The target is the autoproteolytic subunit of translesion error-prone DNA polymerase V from Caldimicrobium.

Target sequence: MELFLLGGITAGFPSQVEDTLFESISMEEWLIRNPASTYLVKVYGESMIEAGILPGDYVLVDRALTPRNGDIVVVRIEDEWTMKYFYRDEKGIRLKPANKRYPELIVSPEKEVEIFGVIVAVIRKYR

Starting nanobody, numbered sequentially along the chain: QVQLQESGGGLVQAGGSLRLSCAASGISILLNRLAWYRQTPGKQRERIAIIYGQGVTSYVDSVKGRFTISRDDAKNTMYLQMNSLIPEDTAVYYCNLRDSLPRSRDDFWGRGTQVTVSS

In silico complex, binder last:
């Protein structure tokens, strides 16, 4: 199913620049590059609230993407699922929350950490 | 039927190198977490290297810089390159695959391969 992309809406002065090129976009093709590795996940926790991901949101998670610094990853720590920023440097891998109440975790083989995938989109419905 | 088969172990002199392989059958390694463990007699098995489905790696300090874990998803095989071996690396090495799907946490293990490092 495709939707028309109507361009941007600006506050303040109306633009007289006519954008007559209404491209249609498949939301599925736009948001999902790897359908076989992409999952829809409902958010229950507050670990990423300062990144604008709130409880009740849905996220699209791509398991096949290699995490890059600043990506948000879905992880299982022990038996609890959560979301963290991913950072890698010469010292190793750090998983950082976007909520001051939650601790940073350094990834090591001694800890039970699973990396499920990279968040590629946040979906929040109001209706 | 899932099987993991290690190979490449053996006897090597200190300072030498070995390359371990873990070939999987009955399950794809694609997107699954893989790890190498090792065990000496009388001790618990320890996880020394992890490679996640996305290619991210992690090592314990005792092997960091000397060992390199890798995967070849097309060959359904994981590897451990072990350089600068020391006698303390003597152990049985096991490969591990964890199916990381949300509902279950199935672990699969190889039979192990002996690595012996002589002085």
């Amino acid at each position: 199913m495709e939707l028309f992309l109507l361009g941007g809406i600006t506050a303040g002065f109306p633009s007289q620049v006519e954008d007559t090129l209404f491209e249609s976009i498949s939301m599925e093709e736009w948001l999902i590059r790897n359908p076989a590795s992409t999952y829809l996940v409902k958010v229950y926790g507050e670990s990423m609230i300062e990144a604008g991901i709130l409880p009740g949101d849905y996220v699209l998670v791509d398991r096949a993407l290699t995490p890059r610094n600043g990506d948000i990853v879905v992880v299982r720590i022990e038996d609890e699922w959560t979301m963290k920023y991913f950072y890698r440097d010469e010292k190793g891998i750090r998983l950082k929350p976007a909520n001051k109440r939650y601790p940073e975790l350094i990834v090591s083989p001694e800890k039970e950490v699973e990396i499920f995938g990279v968040i590629v989109a946040v979906i929040r419905k109001y209706r | 039927q899932v099987q993991l088969q290690e190979s490449g172990g053996g006897l090597v002199q200190a300072g030498g190198s070995l390359r371990l392989s873990c070939a999987a059958s009955g399950i794809s390694i694609l997107l699954n977490r893989l790890a190498w463990y090792r065990q000496t007699p009388g001790k618990q098995r320890e996880r020394i290297a992890i490679i996640y489905g996305q290619g991210v790696t992690s090592y314990v300090d005792s092997v960091k810089g000397r060992f390199t874990i890798s995967r070849d998803d097309a060959k359904n095989t994981m590897y451990l390159q072990m350089n600068s071996l020391i006698p303390e690396d003597t152990a049985v090495y096991y490969c591990n695959l964890r199916d990381s799907l949300p509902r279950s946490r199935d672990d699969f293990w190889g039979r192990g391969t002996q690595v012996t490092v002589s002085s």

Every structure, and every verdict on whether binding rose, fell or held steady, came from computation rather than measurement.

The first step, L31P/R98I, was expected to reduce affinity sharply. In the starting nanobody, L31 in CDR1 lay against the target's R63 and A64, with a backbone hydrogen bond to R63, while R98 in CDR3 formed salt bridges with the target's E112 and E114. The variant could not be placed reliably. Proline constrains the backbone and isoleucine has no charge, so either could have been responsible. The starting design remained the running best.

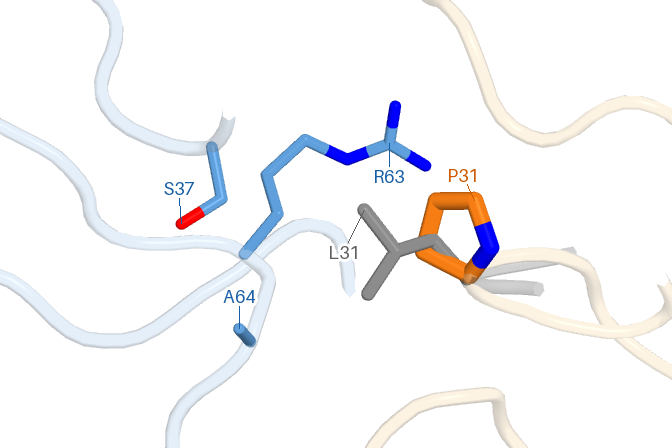
L31P beside target residues S37, R63 and A64, with the old side chain gray, the new one orange and the target's residues blue. Throughout, dashed lines are the polar contacts of just the one model drawn; only those that persist from model to model count as bonds in the text.

Next came V56L/L101M, which was expected to enhance affinity. In CDR2, V56 had rested against the target's P67, F86, I93 and I115, and the longer leucine exchanged I115 for R88. In CDR3, L101 had only grazed the target's Y39 and R63, whereas methionine settled against both. Extra nonpolar reach plausibly helped at either site, and this variant became the running best.

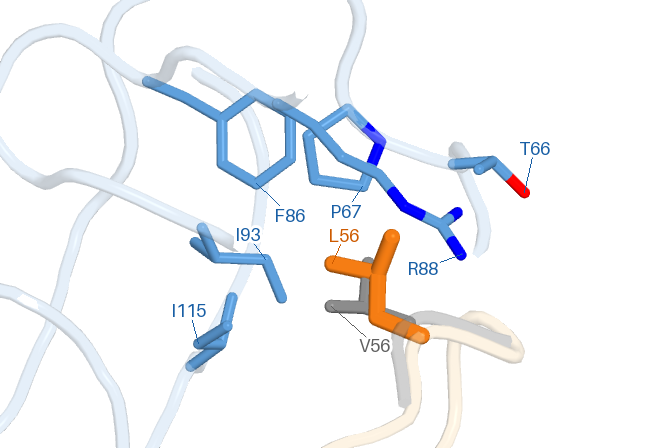
V56L among target residues P67, F86, R88, I93 and I115.

Q54D/P102D was expected to reduce affinity substantially. The binder's Q54, in CDR2, had hydrogen bonded to the target backbone at R63, I115 and F116, and its P102, in CDR3, had leaned on the target's W81 and F116. No dependable complex emerged. Aspartate is shorter than glutamine, lacks its amide donor and is a poor partner for aromatic faces, so both sites may have suffered. Neither mutation was kept.

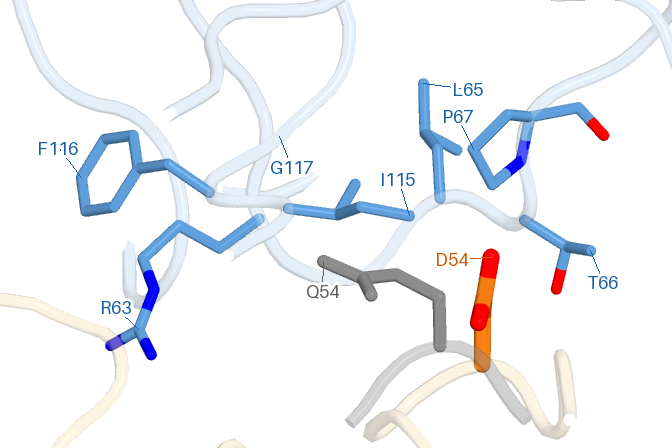
Q54D, overlaid on the earlier design's pose, near target residues R63, I115 and F116.

With L30S/S58V, affinity was expected to rise. Position 30 in CDR1 had no lasting target contact as either residue. In CDR2, S58 had hydrogen bonded to the backbone of the target's V107 and touched P109. Valine gave up that bond but nestled against both residues, suggesting that nonpolar contact could make up for it, although L30S may have contributed indirectly. Both mutations were carried forward.

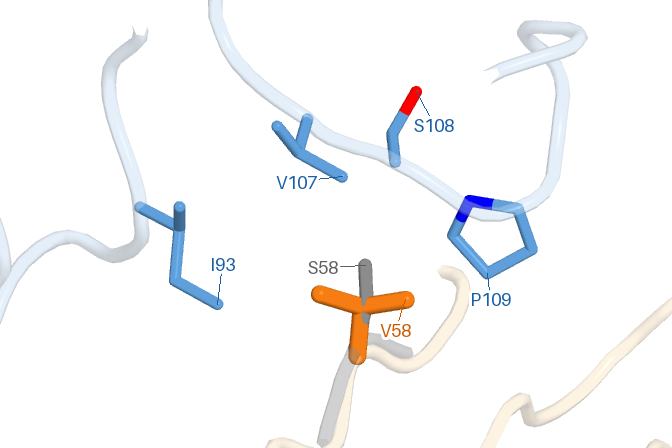
S58V next to target residues V107, S108 and P109.

The following step, V58T/S100D/P102M, was expected to enhance affinity. Threonine, shaped like valine but bearing a hydroxyl, restored the binder's hydrogen bond to the target's V107 backbone while lying against S108 and P109. In CDR3, S100 had merely brushed the target. Aspartate formed a salt bridge with the target's R76 and touched W81, though it also sat near the like-charged E114. The binder's M102 kept proline's contacts with W81 and F116 and extended to the target's V41. Any of these gains could have mattered, and all three mutations entered the running best.

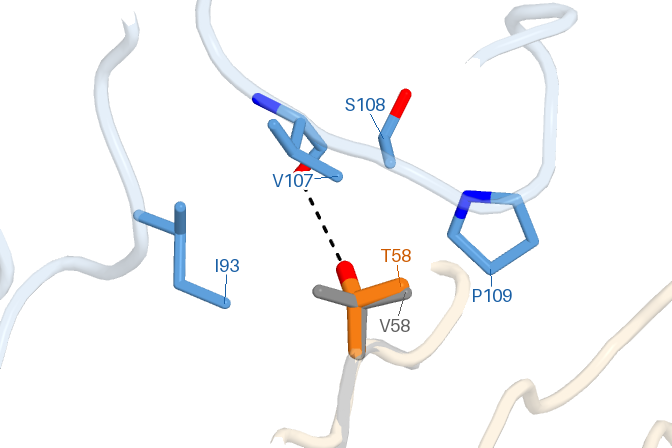
V58T alongside target residues V107, S108 and P109.

For I50V/Y52V/Q54N, all in CDR2, the expectation was a steep drop in affinity. The binder's I50 had touched the target's P109, and Y52 had spread across V107, E114 and I115 while hydrogen bonding to the V113 backbone. The variant found no trustworthy placement. Every replacement was smaller: valine could not reproduce tyrosine's ring or hydroxyl, and asparagine may have held its amide short of the backbone groups that Q54 reached. The mutations were dropped.

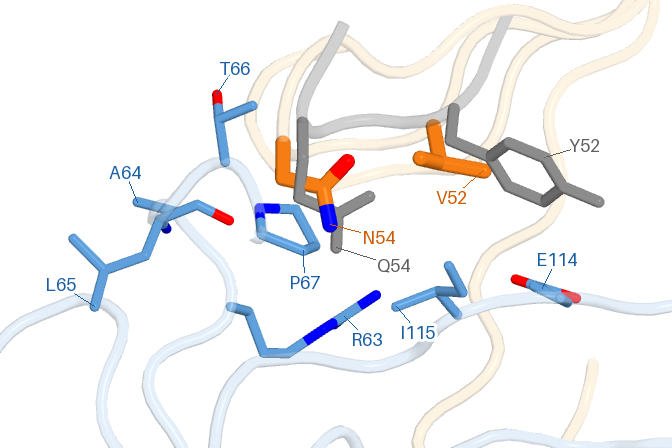
Q54N and Y52V near target residues R63, T66, E114 and I115.

Y52E/T57D/R98V was expected to reduce affinity greatly. The binder's T57, in CDR2, had made only glancing contact with the target's I93, but Y52 and R98 had both engaged the target's E114. The model could not settle on a binding mode. Adding acids while removing an arginine probably suited this acidic stretch poorly, and the tyrosine ring was lost too. The running best stood.

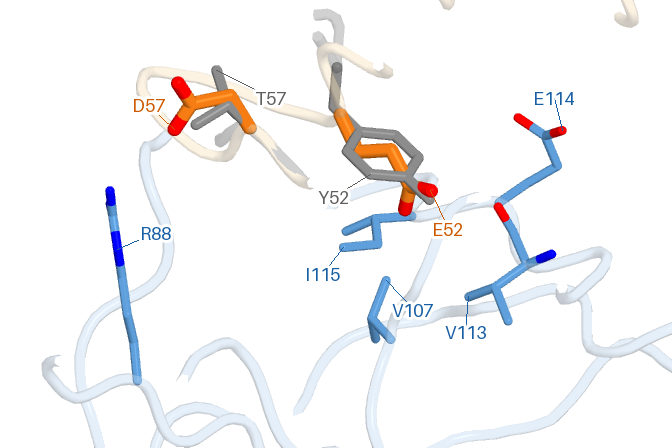
Y52E and T57D, superimposed on the earlier design's pose, with target residues R88, V107, V113, E114 and I115.

A large reduction in affinity was expected from L31V/I50V/R98G. The binder's L31 had covered the target's S37, R63 and A64, but valine hardly reached R63 and lost the backbone hydrogen bond. V50 still met the target's P109. Glycine at 98 forfeited the salt bridges to the target's E112 and E114, and the binder's framework residue R47 also lost its bridge to E112. These losses pointed more toward positions 31 and 98 than toward 50. The variant was set aside.

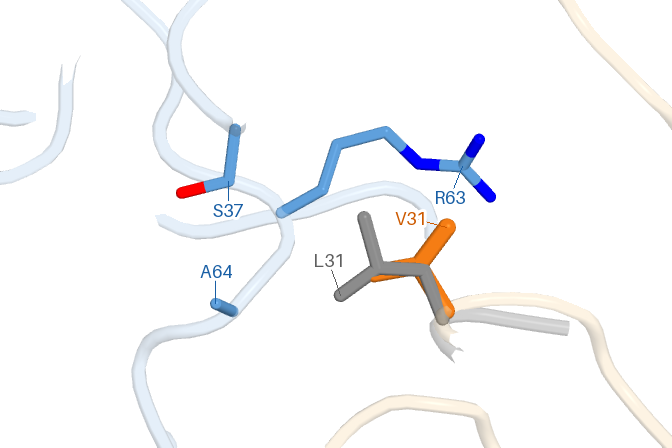
L31V facing target residues S37, R63 and A64.

Y59F/D100E was expected to leave affinity about unchanged. Position 59 in CDR2 only skimmed the target's P109, with or without its hydroxyl. Glutamate at binder position 100 preserved the salt bridge to the target's R76, the contact with W81 and the proximity to E114. Either acid apparently served, and the running best retained Y59 and D100.

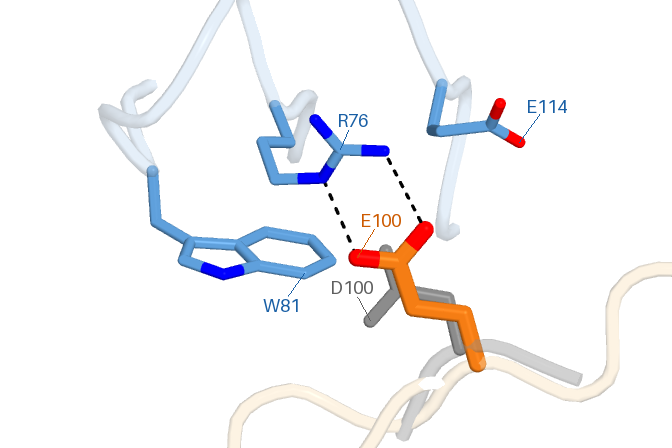
D100E among target residues R76, W81 and E114.

The step D100S/M101L was expected to reduce affinity. Serine traded the binder's salt bridge with the target's R76 for hydrogen bonds to R63 and E114. The binder's M101, which in the running best lay against the target's Y39 and F116, gave way to a leucine that made a backbone hydrogen bond to R76 instead. The binder's R33 also lost its salt bridge to the target's E114. The new bonds seemingly did not repay these losses, and neither reversion was adopted.

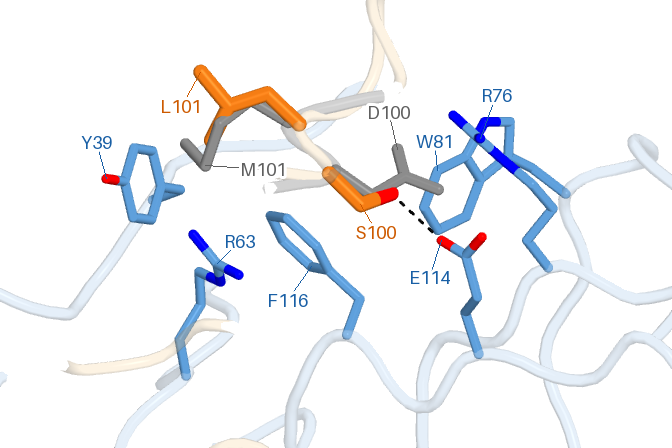
D100S and M101L with target residues Y39, R63, R76, E114 and F116.

D100W/R105Y, both in CDR3, was expected to reduce affinity markedly. Tryptophan lay against the target's R63, abandoning aspartate's contacts with R76 and W81. Tyrosine at 105 still touched the target's R76 and removed a pairing of positive charges, but any benefit was evidently outweighed. The binder's L31, Y52 and M102 also lost contacts, perhaps because the added bulk shifted the fit. The pair was discarded.

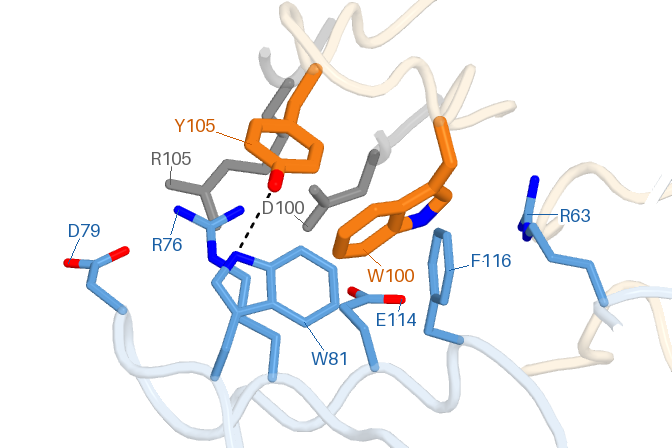
D100W and R105Y near target residues R63, R76 and W81.

Affinity was expected to fall with L56V/M102P. The binder's V56 still touched the target's P67, F86 and I93 but no longer reached R88. Proline at 102 kept the target's F116 and let go of V41 and W81. Both reversions shrank a nonpolar contact, which supported the longer side chains without showing which mattered more. L56 and M102 stayed.

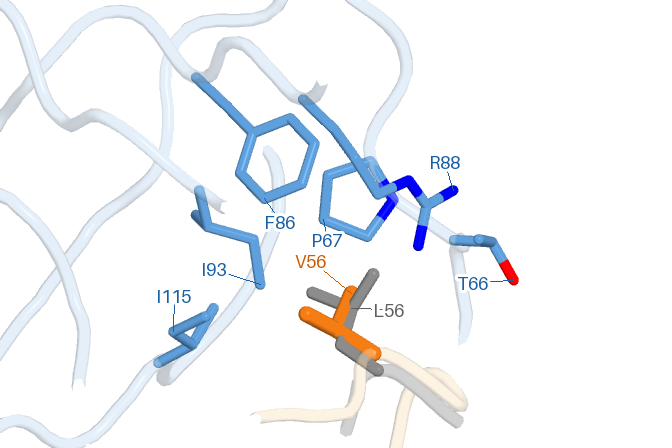
L56V beside target residues P67, F86, R88 and I93.

T58S/D100T/M102P was expected to reduce affinity. The binder's S58 touched only the target's P109 and missed the V107 hydrogen bond, hinting that threonine's methyl helped position the hydroxyl. T100 hydrogen bonded to the target's R63 and touched E114 but could not replace the salt bridge to R76, while P102 again fell short of the target's V41. The running best was unchanged.

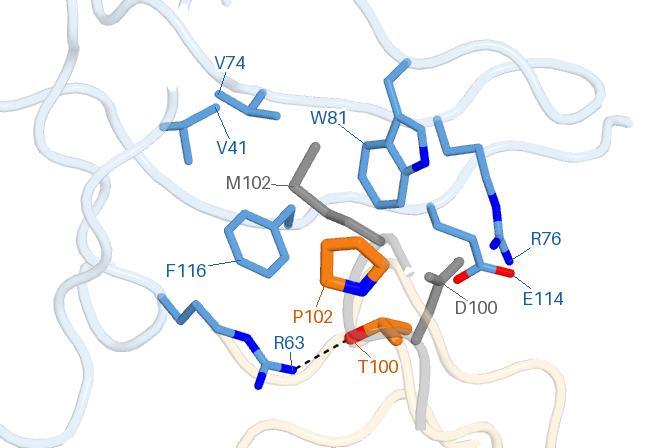
D100T and M102P with target residues V41, R63, R76, W81 and F116.

Q54G/T58A/D100T brought a heavy expected reduction in affinity. Glycine kept the binder's main-chain hydrogen bond to the target's T66 but lost glutamine's bonds to R63, I115 and F116 and its contacts with L65 and P67. Alanine at 58 touched only the target's P109, and T100 again bonded to R63 in place of R76. The previous step had similar losses at 58 and 100 with a milder result, making Q54G the likeliest source of the extra cost. None was retained.

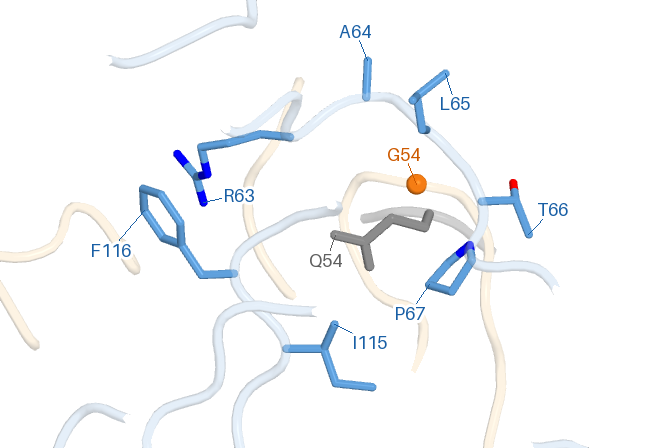
Q54G near target residues R63, L65, T66, P67, I115 and F116.

The combination Y52S/M101L/M102P was expected to reduce affinity severely. The binder's Y52 had lain along the target's E114 and I115, and its methionines had together covered Y39, V41, W81 and F116. No credible arrangement was found for the variant. The starting design had bound in the model with L101 and P102, so suspicion fell mainly on serine, which was probably too small to stand in for tyrosine. The running best held.

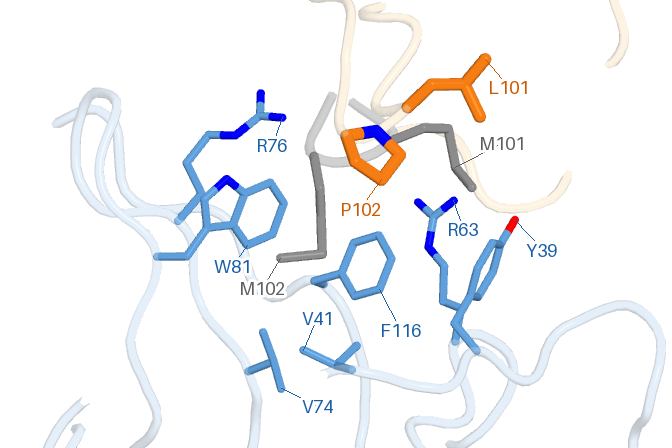
M102P and M101L by target residues Y39, V41, W81 and F116.

With R33H/M101Q/M102F, a large reduction in affinity was expected. In CDR1, histidine touched the target's E114 and hydrogen bonded to the I115 backbone, but lost arginine's salt bridge. The binder's polar Q101 made no lasting contact where methionine had met the target's Y39 and F116. F102 kept the target's W81 and F116 and added backbone hydrogen bonds to R76 and W81, yet missed V41. The lost charge pair and nonpolar contacts likely outweighed these additions, and the variant was dropped.

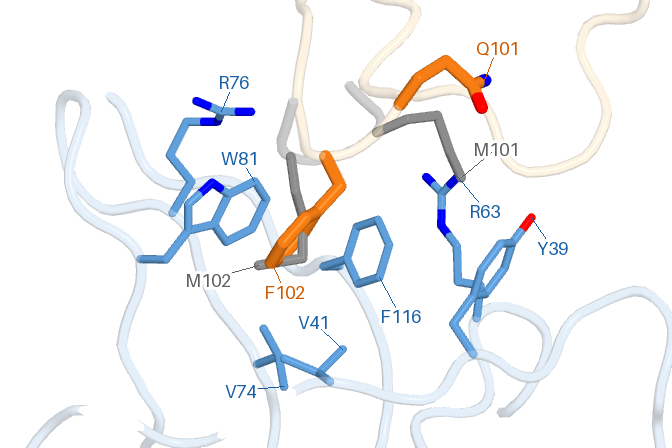
M102F and M101Q among target residues Y39, V41, R76, W81 and F116.

L56Y/R105H was expected to reduce affinity strongly. The binder's L56 had fitted among the target's P67, F86, R88 and I93, while R105 had rested against the target's R76 despite their like charges. The variant's position on the target was too uncertain to interpret. Tyrosine may have been too bulky for the leucine site, though histidine's part could not be separated. Neither mutation was kept.

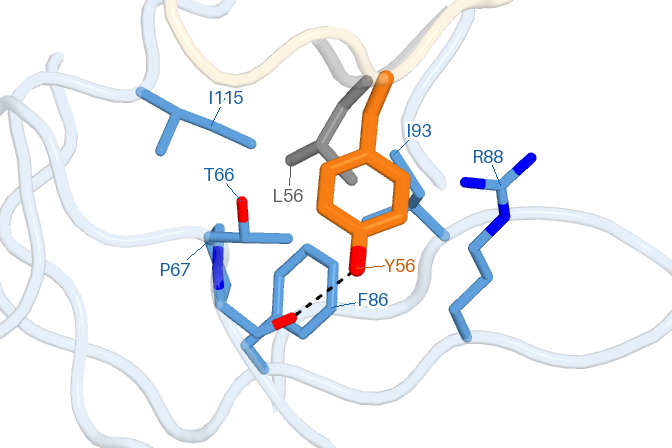
L56Y next to target residues P67, F86, R88 and I93.

The best design overall came from the fifth step and carried L30S/V56L/S58T/S100D/L101M/P102M. Its interface was modelled with confidence, and it was expected to have far higher affinity than the start.

Final nanobody: QVQLQESGGGLVQAGGSLRLSCAASGISISLNRLAWYRQTPGKQRERIAIIYGQGLTTYVDSVKGRFTISRDDAKNTMYLQMNSLIPEDTAVYYCNLRDDMMRSRDDFWGRGTQVTVSS

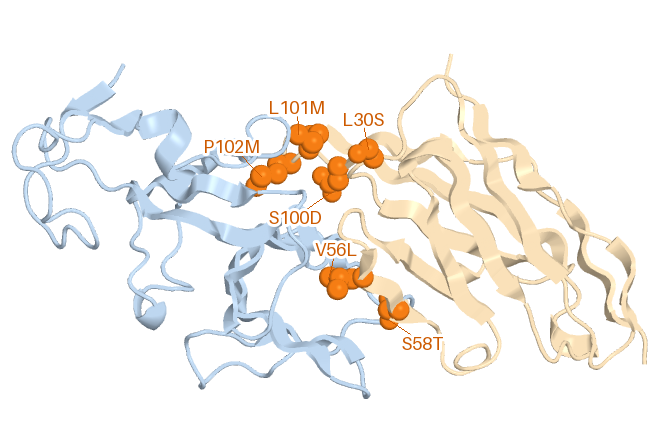
The whole final complex, with the target pale blue, the binder pale orange and the side chains that differ from the start as orange spheres.

The predictions favored a binder that combined backbone recognition, matched charges and well-sized nonpolar side chains, although every step changed several positions, so individual preferences remained inferences. In CDR2, they favored tyrosine at 52 along the target's V113 to I115, glutamine at 54 to reach the target backbone at R63, I115 and F116, leucine at 56 against the patch around F86 and I93, and threonine at 58 beside V107 and P109. In CDR1, leucine at 31 suited the target's R63 and A64.

The binder's R33, R47 and R98 supplied positive charge for the target's E112 and E114, while aspartate or glutamate at 100 paired with the target's R76. Flexible methionines at 101 and 102 suited the target surface formed by Y39, V41, W81 and F116. The predictions argued against shrinking binder residues 31, 52 or 54, removing the charge at 33, 98 or 100, placing large aromatics at 56 or 100, and putting polar side chains at 101 or 102.